Side-chain swaps in an antibody Fv modelled against a DUF3783 protein

The target was a DUF3783 domain-containing protein from a Lachnospiraceae bacterium.

Target sequence, possibly a single domain: MQLSSPAPFAMLYHLGNQDPYGHEIRQALRKLDISIRTLHEEDLERSVGSLCGLESSVGSLCGPESPVTPGPLTPSCTDLSGRSPAPDFPFLLMAFFPENLLDQLLHAMKEASIRIPYKAVLTKTNCTYRLRKLMEEVKSEHDTING

Starting heavy (HC) and light (LC) chains, each numbered sequentially: VH: EVQLVQSGPELKKPGASVKVSCKASGYTFTGYEINWVRQAPGQGLEWMGWINIGTSEPTYADDFKGRFVFSLDTSVSTAYLQISSLKAEDTAVYYCERRPLERNWGQGTLVTVSS VL: DIQVTQSPSSLSASVGDRVTITCITSTDDGSVVNWYQQKPGKVPKLLISGTSTLQPGVPSRFSGSGSGTDFTLTISSLQPEDVATYYCLQKGDDLFTFGQGTKVEIK

All structures and binding outcomes here were predicted by computation, and none was measured.

The first candidate, LC Lys91Leu, ranked far higher than the start and became the working design. In CDR-L3, the lysine had formed a salt bridge with target Asp33. Leucine instead lay against target Arg30 and hydrogen-bonded to it through its backbone. The pose shifted too, with HC Gly31 moving its backbone bond from target Ala7 to Ser5, and HC Glu33 reaching target Ala7 and Ser35. Leucine probably suited the aliphatic stem of the arginine, though the new seating may have mattered as much.

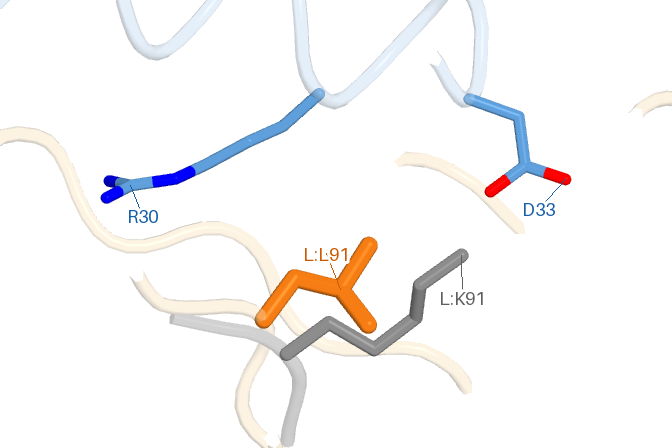
LC Lys91Leu near target Arg30 and Asp33, with the old side chain gray, the new one orange and target residues blue. The close-ups each come from a single predicted structure, whose polar contacts are dashed; only those that persist from model to model count as bonds in the text.

HC Gly31Ser and LC Asp94Glu came together, and their predicted effect was positive. In CDR-H1, serine kept a hydrogen bond to the backbone of target Ser5. The longer glutamate rested against target Arg37, while the aspartate's backbone bond with target Ile36 passed to LC Asp93. The gain could not be assigned to either swap, and both were carried forward.

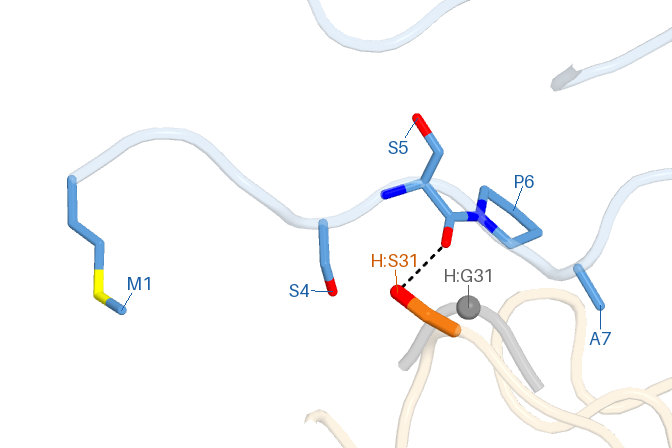
HC Gly31Ser beside target Met1 and Ser4 to Ala7.

HC Arg99Lys, in CDR-H3, was far inferior by the score. Arginine had held target Asp33 by a salt bridge and a hydrogen bond to its backbone, while also bonding to target Ser35. Lysine kept the Ser35 bond but merely leaned on Asp33, and the salt bridge from HC Arg103 to that aspartate vanished too. Charge alone was apparently insufficient without the guanidinium group's several hydrogen-bond donors.

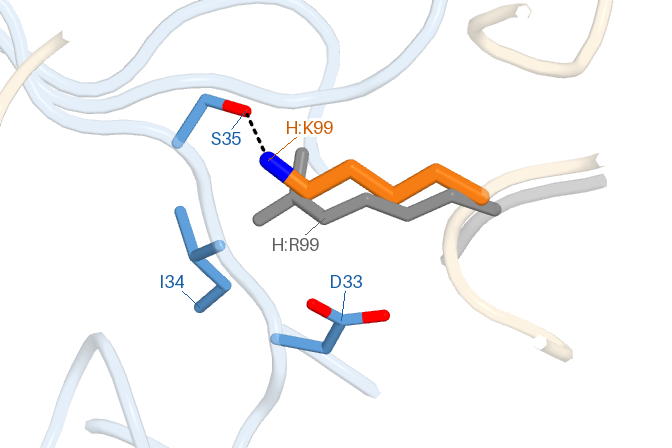
HC Arg99Lys with target Asp33, Ile34 and Ser35.

With LC Phe96Asp, the predicted effect was strongly negative. Neither residue touched the target consistently, yet HC Thr30 lost its bond to target Ser4, and HC Arg99 lost hydrogen bonds to target Asp33 and Ser35. This part of CDR-L3 commonly sits between the two variable domains, so a charge there may have unsettled the support for the binding loops.

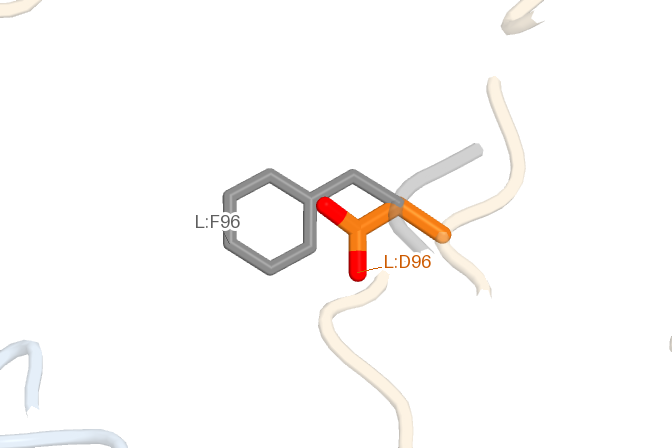
LC Phe96Asp, with no target residue near enough to draw.

A candidate combining HC Pro100Ser and LC Asp29Asn ranked far lower than the working design. Serine traded the proline's packing on target Asp33 for a backbone hydrogen bond. In CDR-L1, asparagine retained the backbone bond to target Arg30 but, being neutral, gave up the salt bridge. Either change could have been responsible.

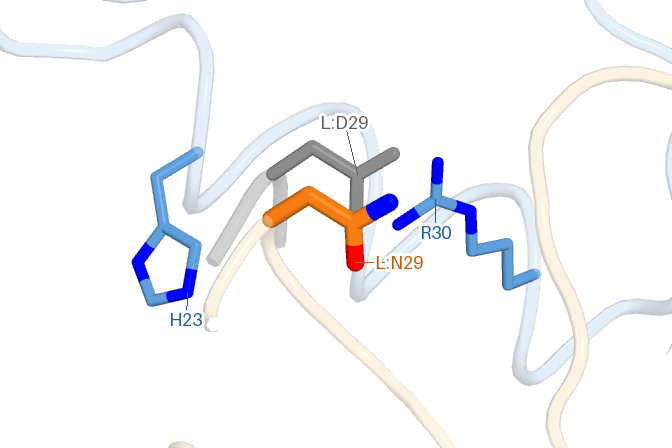
LC Asp29Asn near target His23 and Arg30.

HC Tyr32Asn with LC Val32Leu proved inferior by the score. Asparagine, like tyrosine, only grazed target Ala7, while leucine added target Lys31 to the valine's contacts with Gln27 and Arg30 on the same helix. LC Glu94 gained a salt bridge to target Arg37, but HC Thr30, HC Ser31 and LC Asp28 lost hydrogen bonds to target Ser4, Ser5 and His23, respectively. Those losses may have outweighed the additions.

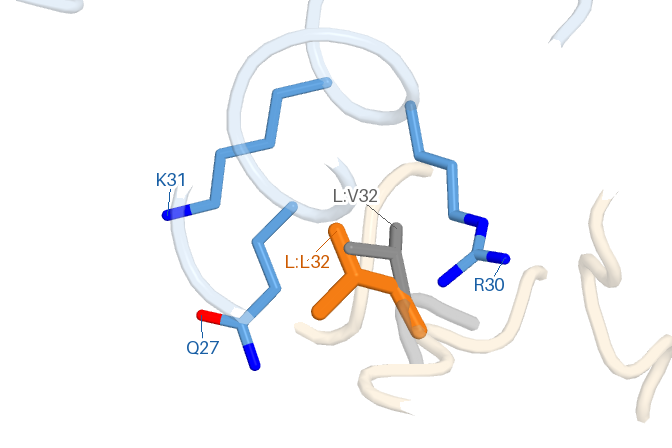
LC Val32Leu against target Gln27, Arg30 and Lys31.

On its own, HC Pro100Ser had a negative predicted effect. Packing on target Asp33 again gave way to a backbone hydrogen bond, and despite some new contacts, the flanking HC Arg99 and HC Leu101 each lost a hydrogen bond to that aspartate. The proline ring plausibly held CDR-H3 in a shape that let its neighbours engage.

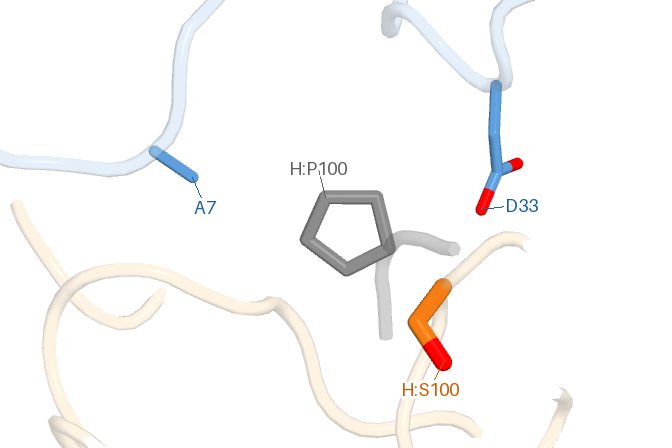
HC Pro100Ser with target Ala7 and Asp33.

LC Asp29Asn alone ranked far lower, enough to account for much of the earlier pair's decline. The salt bridge to target Arg30 disappeared while the backbone bond stayed, and HC Arg99 loosened its hold on target Asp33. Since asparagine is nearly the same size as aspartate, the missing charge was the likely cause.

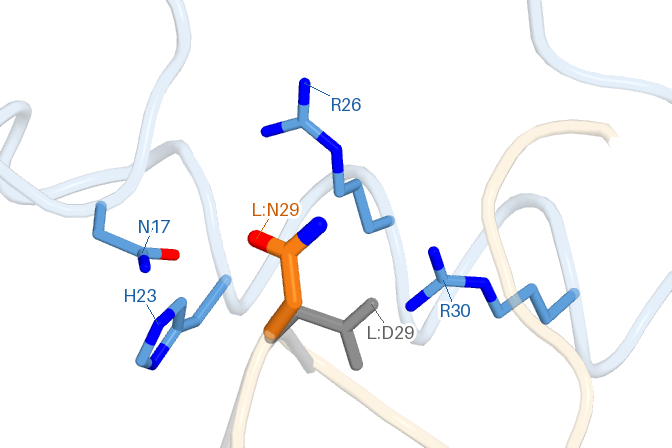
LC Asp29Asn among target Asn17, His23, Arg26 and Arg30.

The predicted effect of LC Glu94Thr was negative. Glutamate had lain along target Arg37, whereas threonine only brushed target Ile36. The short, neutral side chain presumably lacked the reach to meet the arginine.

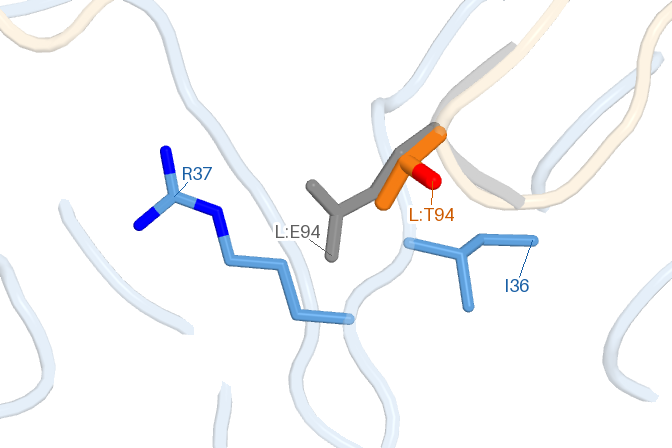
LC Glu94Thr beside target Ile36 and Arg37.

Pairing HC Ser31Leu with LC Asp29Glu gave a candidate far inferior by the score. The original residues had bonded to target Ser5 and Arg30, respectively. The new complex could not be placed reliably, so there were no trustworthy contacts to explain the drop.

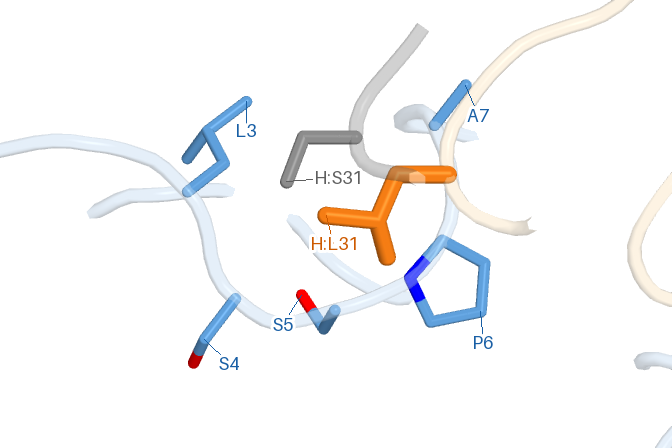
HC Ser31Leu near target Leu3 to Ala7.

HC Ser31Gln ranked lower than the working design. Serine's hydrogen bond to the target Ser5 backbone was replaced by glancing contact with target Ser5, Pro6 and Ala7, and HC Thr55 came away from Pro6. Although polar, glutamine was probably too long to bond with a backbone so close by.

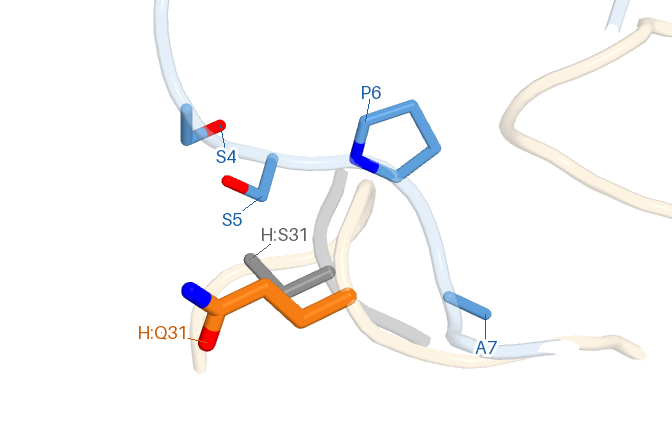
HC Ser31Gln alongside target Ser4 to Ala7.

Taken singly, LC Asp29Glu was inferior by the score. It preserved the charge and the backbone bond to target Arg30 but still lost the salt bridge, suggesting that the carboxylate also had to sit at the right distance. The decline was milder than when HC Ser31Leu accompanied it, so the leucine probably added a cost.

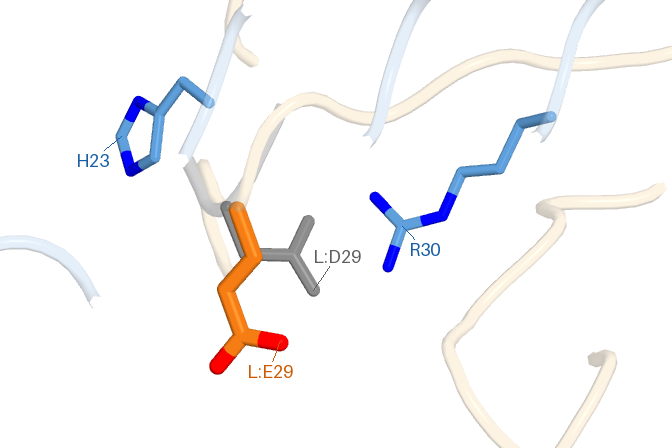
LC Asp29Glu with target His23 and Arg30.

For HC Pro100Asn together with LC Glu94Asp, the predicted effect was negative. Asparagine scarcely met target Asp33, where proline had packed, and the shorter acid left target Arg37 for a faint contact with Ile36. HC Arg99 and HC Leu101 each lost a hydrogen bond as well. Both changes echoed earlier swaps at these positions, but their shares could not be separated.

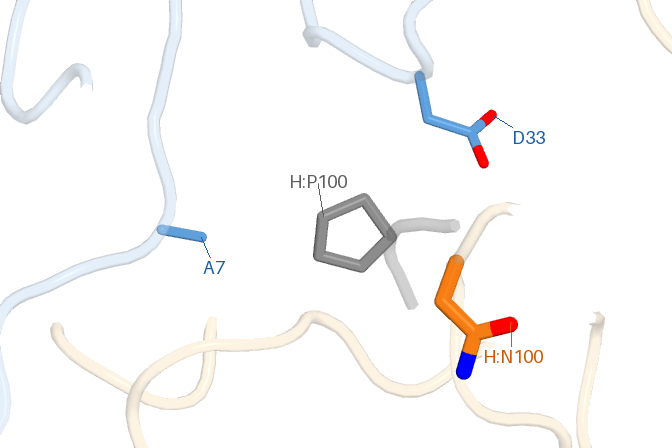
HC Pro100Asn near target Ala7 and Asp33.

HC Tyr32Glu ranked far lower. The tyrosine had made only marginal contact with target Ala7, and the variant yielded no dependable pose, so the contacts did not explain the result. The ring may have been supporting the antibody's own loops.

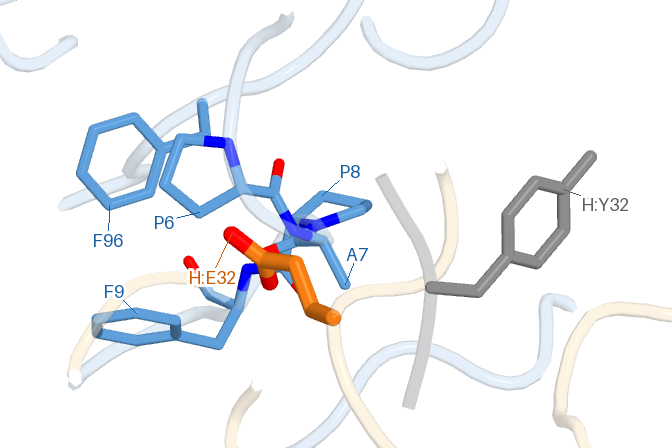
HC Tyr32Glu laid onto the earlier design's pose, near target Pro6 to Phe9 and Phe96.

HC Ser31Arg had a strongly negative predicted effect. Arginine skimmed target Ser5 through Pro8, and Pro98, without replacing serine's hydrogen bond, while HC Thr30 lost its bond to target Ser4. As with glutamine and leucine, a larger side chain seemed to fit poorly against this loop.

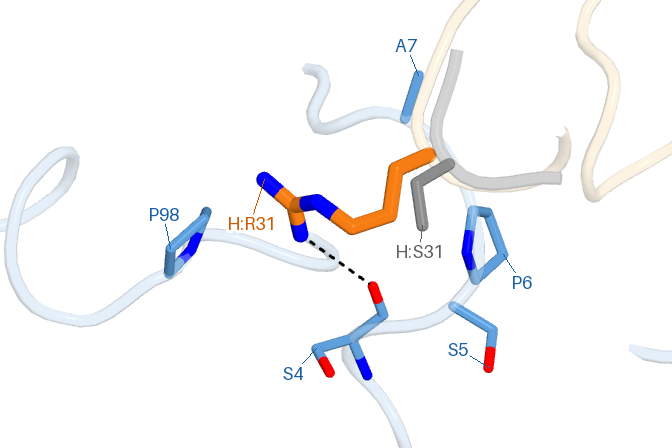
HC Ser31Arg beside target Ser4 to Ala7 and Pro98.

HC Glu57Met, in CDR-H2, was superior by the score and was kept. Glutamate had packed only on target Gly53, whereas methionine also covered target Cys52 and Arg37. HC Thr55 gained contact with target Phe96, and LC Glu94 bonded to the backbone of target Thr38, although HC Arg99 and LC Asp93 each lost a hydrogen bond. A flexible, nonpolar side chain likely suited the surface formed by the cysteine, glycine and arginine stem.

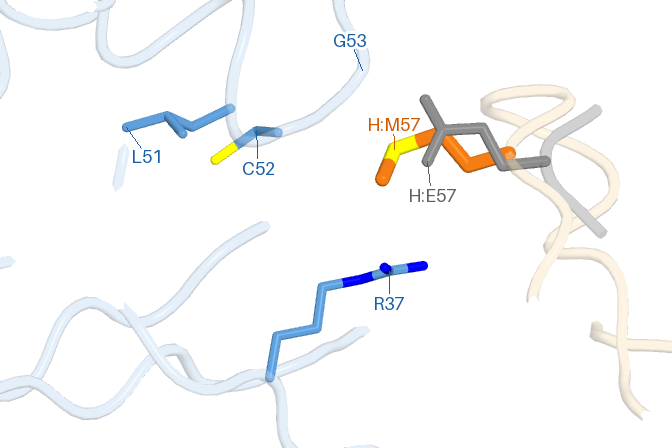
HC Glu57Met with target Arg37, Leu51, Cys52 and Gly53.

That candidate was the best overall, carrying HC Gly31Ser, HC Glu57Met, LC Lys91Leu and LC Asp94Glu. It ranked far higher than the start, and its interface was predicted with confidence.

Final sequences: VH: EVQLVQSGPELKKPGASVKVSCKASGYTFTSYEINWVRQAPGQGLEWMGWINIGTSMPTYADDFKGRFVFSLDTSVSTAYLQISSLKAEDTAVYYCERRPLERNWGQGTLVTVSS VL: DIQVTQSPSSLSASVGDRVTITCITSTDDGSVVNWYQQKPGKVPKLLISGTSTLQPGVPSRFSGSGSGTDFTLTISSLQPEDVATYYCLQLGDELFTFGQGTKVEIK

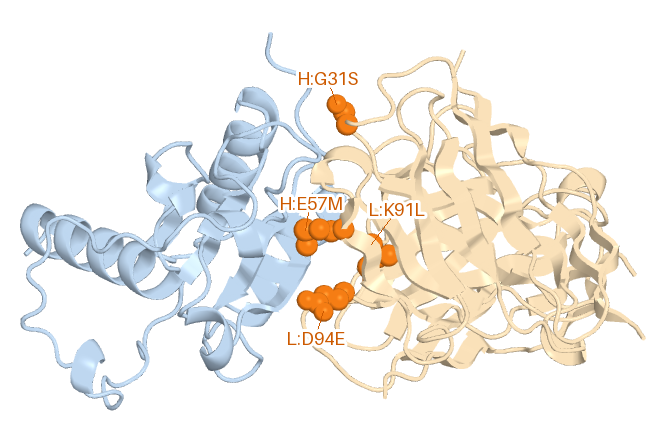
The final complex, with the target pale blue, the binder pale orange and side chains differing from the start as orange spheres.

The predictions favored a binder that met two charged sites with well-placed partners. At target Arg30, they preferred aspartate at LC 29 and leucine at LC 91, with LC Val32 packing nearby and the untested LC Asp93 bridging to target Arg26 and Arg30. At target Asp33 and Ser35, they preferred arginine at HC 99, supported by HC Pro100, HC Leu101 and HC Arg103. Around these sites, they favored a small serine at HC 31 against the target's N-terminal loop, glutamate at LC 94 reaching target Arg37, and methionine at HC 57 over target Cys52 and Gly53.

The models argued against bulk at HC 31, against replacing HC Pro100 with small polar residues, and against acids in place of HC Tyr32 or LC Phe96, however little those rings touched the target. Even conservative swaps at HC Arg99 and LC Asp29 ranked lower, so predicted binding appeared to depend on the shape and reach of a side chain as well as its charge.